A nanobody in this series covers a strongly charged surface of an AMP-binding protein from a Syntrophomonadaceae bacterium, where an acidic loop leads through a short strand into a helical stretch. Every structure and every effect on binding described here is a computed prediction, not a measurement.

Target sequence: MQSENLAAMIHSQVRKYADRKQNALHYKEGDEWKGISWKEFGERIDNAAKGLLELGAKEGEMIAIYSENRPEWVICDYAIMSIKCATVAIYATNTAEQAEYIVDDSRSKIIFVDGQYQYDNVMKFYKGNTKIGRVIVFDKSVKIDENDEHIMYIDDLYELGRKSKKDA

Starting nanobody: EVKLVESGGGLVQPGGSLRLSCAASGSNFNRLTVGWYRQTPGKQRDLVADIFMVGLTDYGDSVKGRFTISRDNTKNTVYLQMNSLKPEDTAVYYCYGRRAGGPPYWGQGTQVTVSS

Here is the predicted structure of the unmutated complex.
């Protein structure tokens, strides 16, 4: 499937179901199942996509996701495709050395990380030989370097997109 | 928790200028969306301007081209330069701050009055 056709299909589904309160995704948080509506799903995809453009993502680039399966993984994967970039998946259990190799091989400048394990691993090579210049963290409980403007939480990316005047 | 303290309000003639300042404490200022809302009696607070961590700005339609927002992260301060002031700019101006995904924080407000 072409990335433009997938993005168009997702936007069509959002328009069709936005007012029906039907969920696009379900996920488990602790012992509870939670949902993300089609309206919310589309908004997060659009905001993540525009946020990536504000961070300098260019068509044809690879963007890494180093995470377990979670709603943010799917949202960011679709956002990456909607700006004509490609996702590079890194298994959540990969070591820092394995993750570094994949990031270097893909020349990724932007990486999403799940939790503390992935974050700590990326910090081992973040300012080394790789091209990584932006780290975006899914789990809000991760303790990041708050003084490093190149490291942010996913909600910061959504806010960048919400304020952006760019089209995705 | 964020504490916000506004300064720089006052009385000014139409066509004049004022510069508002808002000093923030209690959180990492670099991560905040910071800015200004204003309120006239009997109306809801309206966005005047805000600025986010990479320098993205937003302005209310009625102030575009006349007001400029900026921030100085070394002083934990956001500024609003208000030029070409009009009587309809008279309002209480509230400093505003928020972490993405978090609750808003508000200052106590500073009065700006534009009158001859």
């Amino acid at each position: 499937m072409q990335s433009e056709n997938l993005a168009a299909m997702i936007h069509s589904q959002v328009r069709k179901y936005a007012d029906r309160k039907q969920n696009a995704l379900h996920y488990k948080e602790g012992d509870e199942w939670k949902g993300i509506s089609w309206k919310e799903f589309g908004e997060r995809i659009d905001n993540a996509a525009k946020g990536l453009l504000e961070l300098g993502a260019k068509e044809g680039e690879m963007i890494a996701i180093y995470s377990e399966n979670r709603p943010e993984w799917v949202i960011c994967d679709y956002a990456i495709m909607s700006i004509k970039c490609a996702t590079v998946a890194i298994y959540a259990t990969n070591t820092a050395e394995q993750a570094e190799y994949i990031v270097d091989d893909s020349r990724s400048k932007i990486i999403f990380v799940d939790g503390q394990y992935q974050y700590d691993n990326v910090m081992k090579f973040y300012k080394g030989n790789t091209k990584i210049g932006r780290v975006i963290v899914f789990d809000k409980s991760v303790k990041i370097d708050e003084n490093d403007e190149h490291i942010m939480y996913i909600d910061d990316l959504y806010e960048l997109g919400r304020k952006s005047k760019k089209d995705a | 928790e964020v504490k916000l303290v506004e300064s720089g309000g006052g009385l000014v003639q139409p066509g004049g200028s004022l510069r508002l300042s808002c000093a923030a404490s209690g959180s990492n200022f670099n991560r905040l969306t910071v800015g200004w809302y204003r309120q006239t009696p009997g109306k809801q607070r309206d966005l005047v301007a805000d600025i986010f961590m990479v320098g993205l700005t937003d302005y209310g339609d009625s102030v575009k081209g006349r007001f400029t927002i900026s921030r100085d992260n070394t002083k934990n301060t956001v500024y609003l330069q208000m030029n070409s002031l009009k009587p309809e700019d008279t309002a209480v101006y509230y400093c505003y701050g928020r972490r993405a995904g978090g609750p808003p924080y508000w200052g106590q407000g500073t009065q700006v009055t534009v009158s001859s």

Residues are numbered sequentially along each chain, not by an antibody scheme. The binder's CDR1 meets the target's loop around Glu146. CDR2 lies across the target's Met152, Asp156, Leu160 and Lys163, while CDR3 reaches Asp155 and Glu159. Each candidate is built on the current lead, initially this starting design, and compared with it.

## Candidate 1: V54T

V54T leaves predicted binding essentially unchanged. In CDR2, valine only grazes the target's Leu160, whereas the similarly sized threonine packs against it. Elsewhere, the binder's Asp58 loses its salt bridge to the target's Lys165. These changes may offset each other, and the starting design remains the lead.

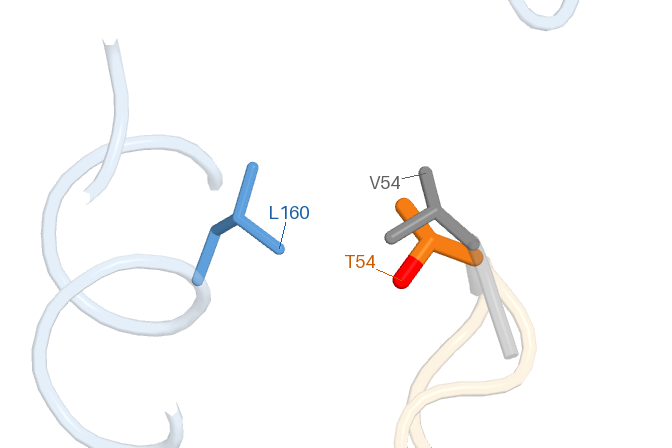
V54T beside the target's Leu160, with the old side chain gray, the new one orange and target residues blue, as in all close-ups. Each close-up shows one of several predicted models, with close polar atoms joined by dashes; the discussion ignores those that don't recur across predictions.

## Candidate 2: N28K/R31M/R98N

With N28K/R31M/R98N, predicted binding is much weaker, and no reliable pose emerges. In the lead, the binder's Asn28 hydrogen-bonds to the backbone of the target's Glu146. Arg31 forms a salt bridge with Glu146 and hydrogen-bonds to the target backbone at Asp145, Glu146, Asp148 and Ile151, which methionine's side chain cannot do. The binder's Arg98 pairs with the target's Glu159. Losing the Arg31 network is a plausible cause, but no mutation is isolated.

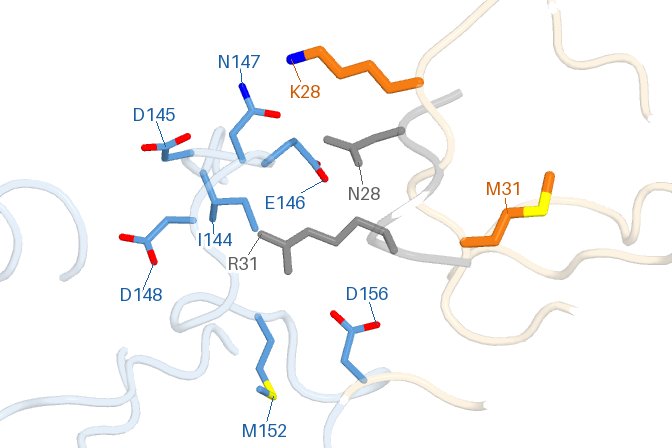
R31M and N28K, overlaid on the lead's pose, near the target's Ile144 to Asp148.

## Candidate 3: D50S

D50S is predicted to destabilize the complex severely. Asp50 in CDR2 forms a salt bridge with the target's Lys163. Serine is shorter and uncharged, and the model cannot place the variant with confidence, suggesting that this charge pair helps hold CDR2 on the helix.

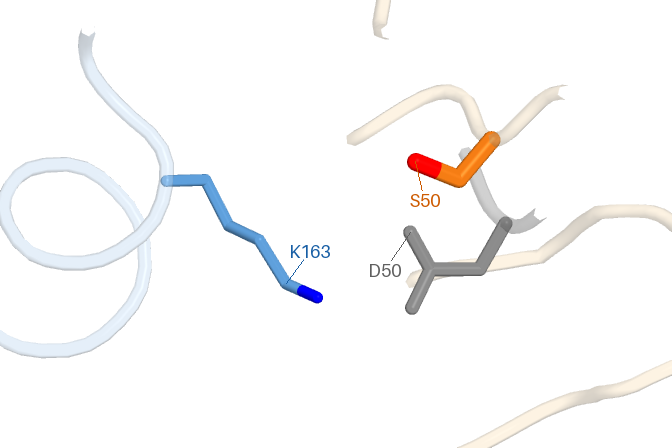
D50S near the target's Lys163.

## Candidate 4: F52Y/L56R/A100T

F52Y/L56R/A100T comes out far behind in the prediction, with its placement unresolved. In the lead, Phe52 rests on the target's Asp156, Glu159, Leu160 and Lys163; Leu56 on the target's Glu54, Leu160 and Lys163; and Ala100 on Asp155 and Glu159. Each mutation makes a packing residue more polar, and arginine may also repel Lys163. Their individual costs cannot be separated.

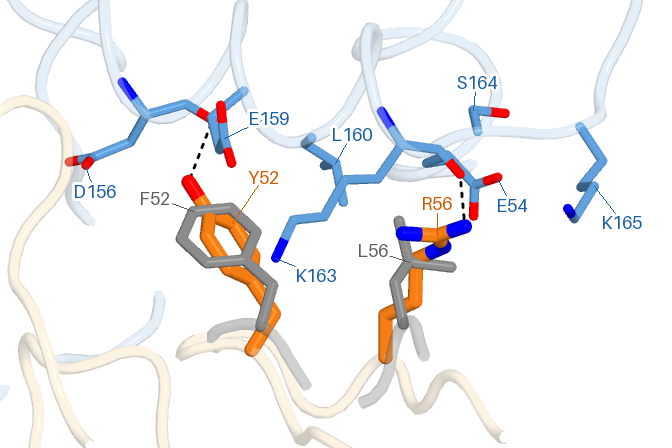
F52Y and L56R with the target's Glu54, Asp156, Glu159, Leu160 and Lys163.

## Candidate 5: R31Q/L56K/R99N

By the model, R31Q/L56K/R99N is much less likely to bind and has no dependable pose. Glutamine lacks the charge and reach that Arg31 brings to the target's acidic loop. Lysine replaces Leu56 beside the target's positive Lys163, while Arg99 in CDR3 only brushes the target's Glu146 and Tyr153 in the lead. The first two mutations look the likelier causes, though that is an inference.

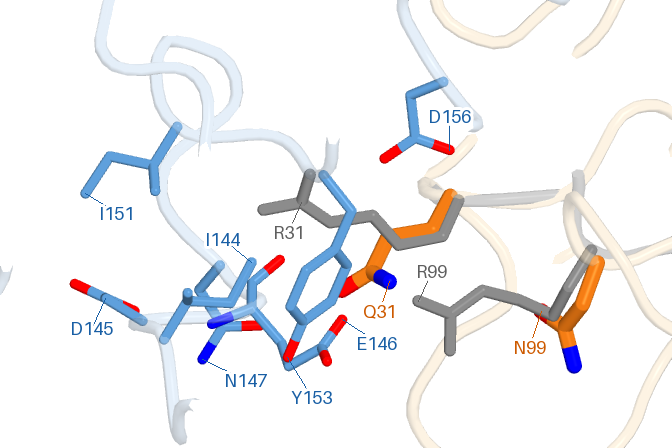
R31Q and R99N, overlaid on the lead's pose, near the target's Asp145, Glu146, Ile151 and Tyr153.

## Candidate 6: D58I

D58I is expected to reduce affinity sharply, leaving the binder's position uncertain. Isoleucine cannot keep the salt bridge between Asp58 in CDR2 and the target's Lys165. Yet candidate 1 loses that bridge without a net penalty, so the contact alone is not a full explanation. Negative charge near the target's lysines may matter more than one particular pairing.

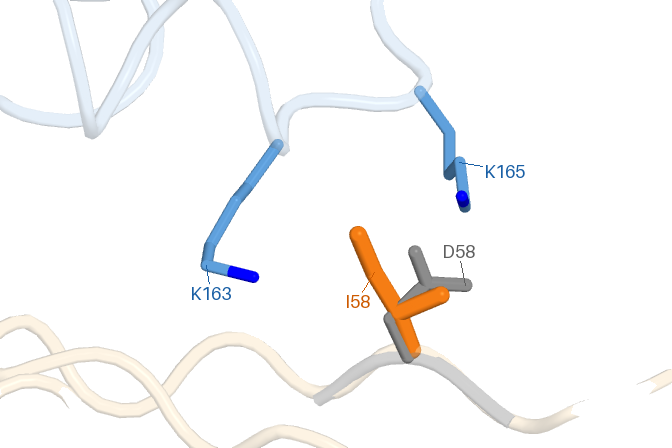
D58I, overlaid on the lead's pose, near the target's Lys163 and Lys165.

## Candidate 7: R98Y

Predicted binding is stronger with R98Y. Arg98 in CDR3 forms a salt bridge with the target's Glu159 but also sits near the like charge of the target's Arg162. Neutral tyrosine hydrogen-bonds to both and packs against Glu159, probably relieving repulsion while keeping a polar contact. Although the binder's Phe52 loses its packing on Asp156, this candidate becomes the current lead.

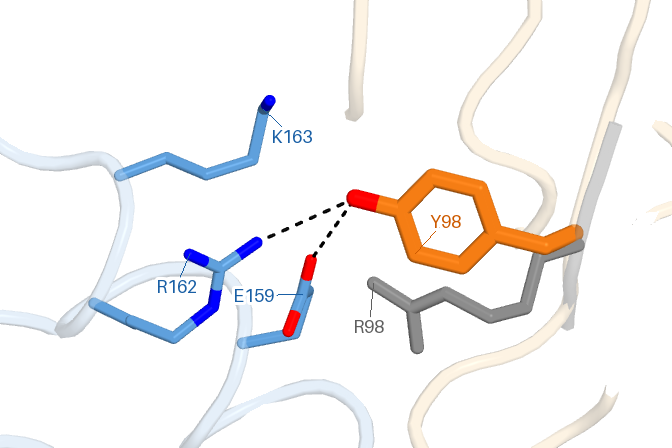
R98Y with the target's Glu159, Arg162 and Lys163.

## Candidate 8: L56D

L56D makes predicted binding far weaker, and the model settles on no trustworthy pose. The binder's Leu56 lies against the target's Leu160 and Lys163. Aspartate might seem a good partner for lysine, but it gives up nonpolar surface and brings negative charge near the target's Glu54. Greasy packing appears to suit this spot better.

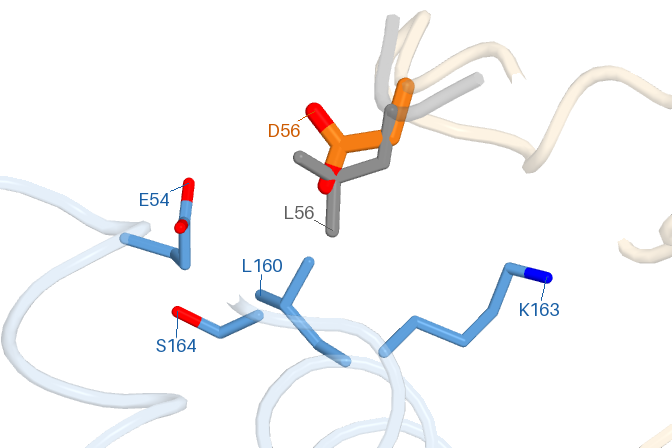
L56D among the target's Glu54, Leu160, Lys163 and Ser164.

## Candidate 9: R31N/T33Y/Y98Q

R31N/T33Y/Y98Q is predicted to destabilize the complex greatly, with no convincing arrangement found. Asparagine is probably too short to reproduce Arg31's bonds to the target loop, and glutamine removes the Tyr98 ring from the target's Glu159. Tyrosine adds bulk in CDR1, where Thr33 now makes only glancing contact with Glu159 and Lys163. Any of these could contribute.

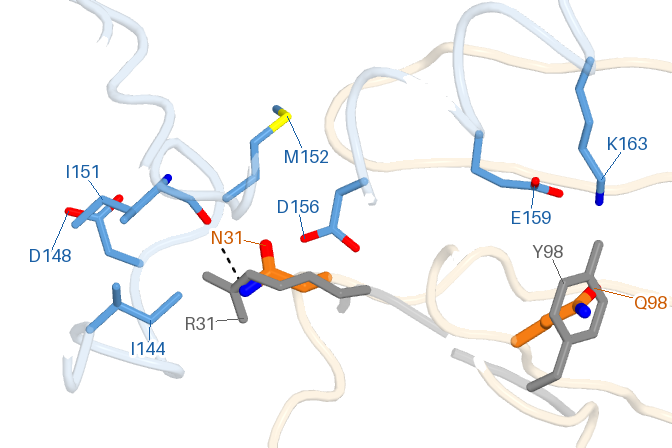
R31N and Y98Q with the target's Asp148, Ile151, Glu159 and Lys163.

## Candidate 10: F52S/L56P/Y98F

F52S/L56P/Y98F falls well behind in the prediction and cannot be positioned reliably. Serine and proline replace the binder's Phe52 and Leu56, both of which cover the target's Leu160 and Lys163, and proline may also distort CDR2. Phenylalanine lacks the hydroxyl that Tyr98 offers the target's Glu159 and Arg162. With so much altered, the hydroxyl's own value stays unknown.

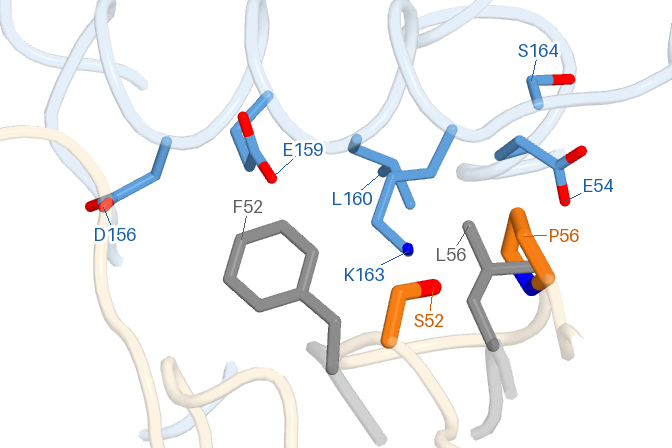
L56P and F52S near the target's Glu54, Glu159, Leu160 and Lys163.

## Candidate 11: L56W

With L56W the binder is far less likely to bind, by the model, and its pose is uncertain. Tryptophan is hydrophobic, but much bulkier than the leucine that fits against the target's Leu160 and Lys163. Together with L56D, this suggests that the position needs a modest size as well as nonpolar character.

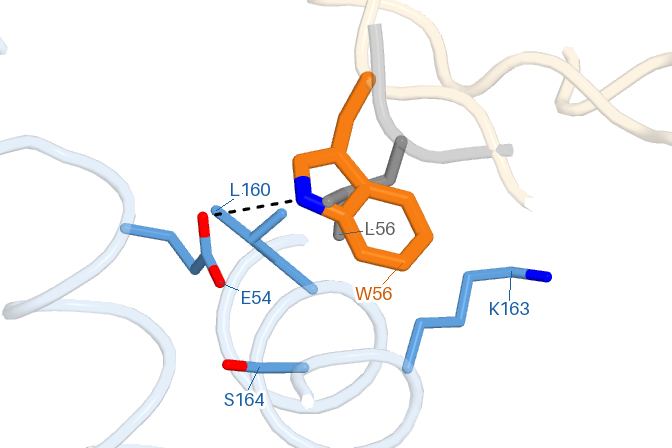
L56W among the target's Glu54, Leu160, Lys163 and Ser164.

## Candidate 12: S27G/N30R/V54T

S27G/N30R/V54T is expected to enhance affinity. In CDR1, neither serine nor glycine at position 27 holds a steady target contact. Asn30 skims the target loop from Glu146 to Glu149, and Arg30 only brushes Asn147, though its charge may suit the acidic surroundings. Thr54 again packs on the target's Leu160.

Elsewhere, the binder's Phe52 regains the target's Asp156, and Arg99 forms a salt bridge with Glu146. V54T alone was neutral on the starting design, which hints at a role for the CDR1 mutations without establishing it. All three are carried into the new lead.

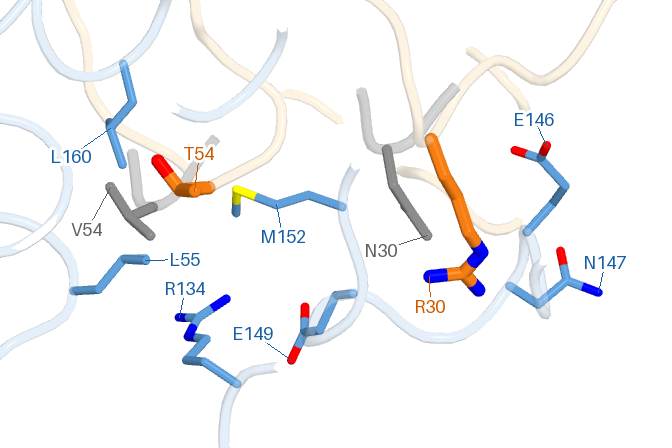
V54T and N30R with the target's Glu146, Asn147, Glu149 and Leu160.

## Candidate 13: A100V

A100V is predicted to stabilize the complex. At this CDR3 position, alanine and valine both pack against the target's Asp155 and Glu159. Since the partners are unchanged, the gain may come from valine covering their nonpolar portions more fully. The mutation joins the current lead.

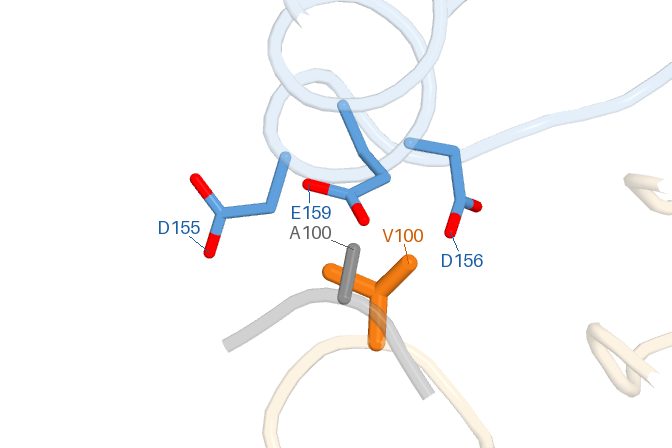
A100V against the target's Asp155, Asp156 and Glu159.

## Candidate 14: N28T/M53F/Y98R

Predicted binding is much weaker for N28T/M53F/Y98R. Thr28 loses asparagine's hydrogen bond to the backbone of the target's Glu146, and the binder's Arg31 loses its salt bridge to that residue. Phe53 packs on the target's Met152 and Asp156, as methionine does. Arg98 makes no lasting contact where tyrosine bonds to Glu159. The loss may therefore involve both CDR1 and CDR3.

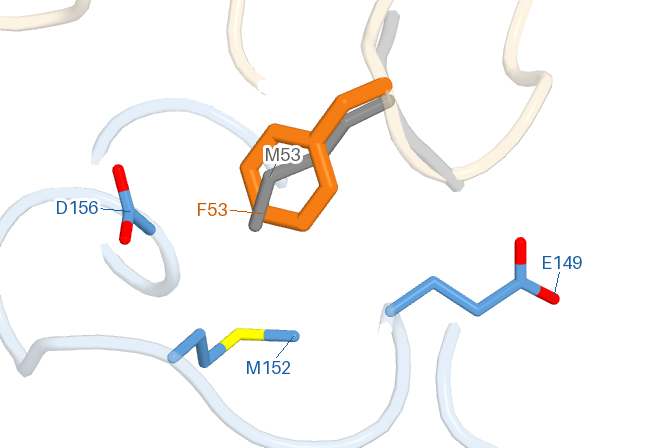
M53F near the target's Glu149, Met152 and Asp156.

## Candidate 15: F52V

F52V is expected to reduce affinity. The binder's phenylalanine spans the target's Asp156, Glu159, Leu160 and Lys163, whereas valine reaches only Lys163. A new salt bridge between the binder's Arg30 and the target's Glu149 does not make up the difference, so broad coverage of the helix seems important.

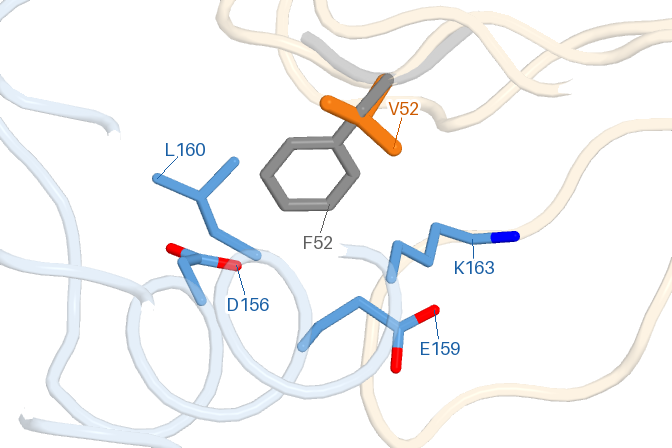
F52V over the target's Asp156, Glu159, Leu160 and Lys163.

## Candidate 16: T54K

T54K comes out far behind in the prediction. Lysine keeps threonine's packing on the target's Leu160 and adds contact with the target's Glu54, but approaches the like charge of Arg134. CDR2 contacts also rearrange: Met53 leaves the target's Met152 and Asp156 for Leu160, Phe52 loses Asp156, and Asp58 pairs with Lys163. Repulsion and extra length probably disturb the loop's fit.

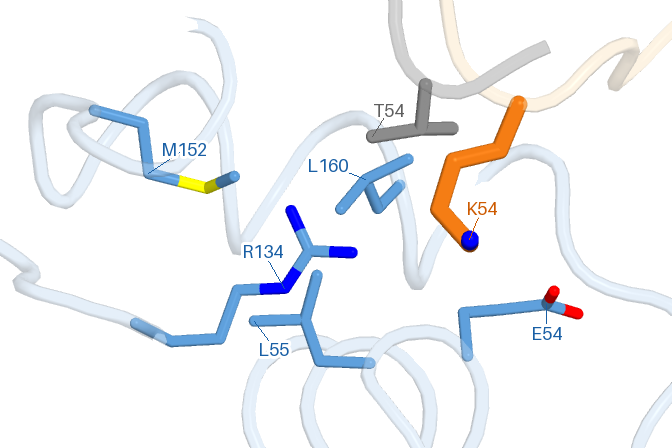
T54K among the target's Glu54, Leu55, Arg134, Met152 and Leu160.

## Candidate 17: Y98R

Y98R makes binding less likely, by the model. Tyrosine's hydrogen bond to the target's Glu159 disappears, and arginine finds no steady partner, consistent with candidate 7. The loss is smaller than in candidate 14, suggesting that N28T, M53F or both add a penalty there.

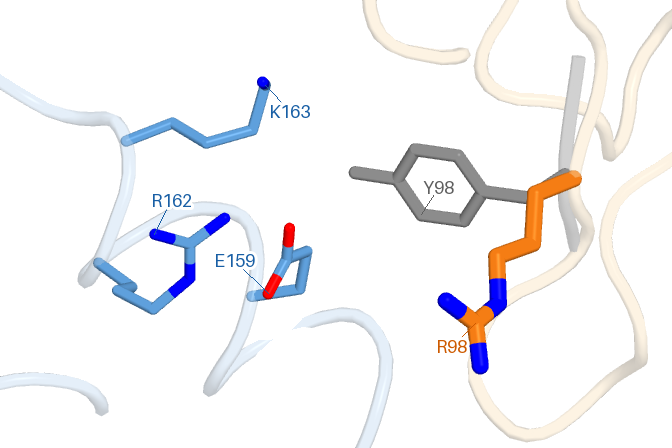
Y98R with the target's Glu159, Arg162 and Lys163.

## What this surface asks of a binder

The best design is candidate 13, which carries S27G/N30R/V54T/R98Y/A100V. Its interface is modelled with confidence, and its predicted binding is much stronger than that of the starting design.

Final nanobody: EVKLVESGGGLVQPGGSLRLSCAASGGNFRRLTVGWYRQTPGKQRDLVADIFMTGLTDYGDSVKGRFTISRDNTKNTVYLQMNSLKPEDTAVYYCYGYRVGGPPYWGQGTQVTVSS

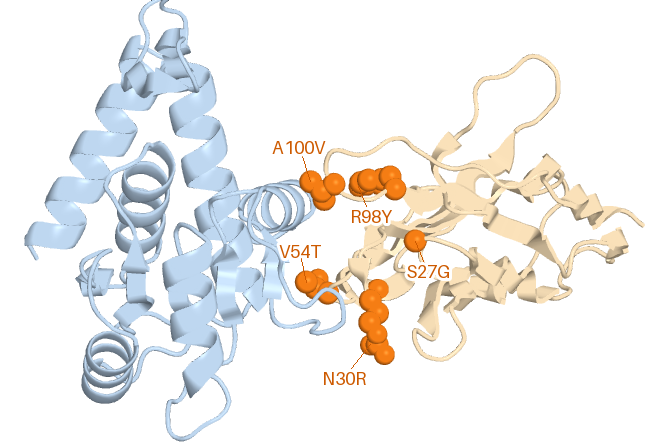
The final complex, with the target pale blue, the binder pale orange and side chains that differ from the start as orange spheres.

Along the target's helical stretch, the predictions favor shape-matched packing in CDR2: a broad ring at Phe52, a medium nonpolar side chain at Leu56, and a compact valine or threonine at position 54, with Met53 resting on the target's Met152. The binder's Asp50 and Asp58 supply negative charge opposite Lys163 and Lys165. In CDR3, tyrosine is preferred to arginine at position 98, beside the target's Glu159 and Arg162, and valine to alanine at position 100.

At the target's acidic loop, the favored design keeps Arg31 bonded to the backbone and to Glu146, supported by the binder's Asn28 and Arg99. Every candidate replacing Arg31 fares much worse in the prediction, though always with other mutations present.

The predictions argue against removing either CDR2 aspartate, shrinking Phe52, placing aspartate or tryptophan at position 56, and bringing positive charge close to the target's Arg134 or Arg162.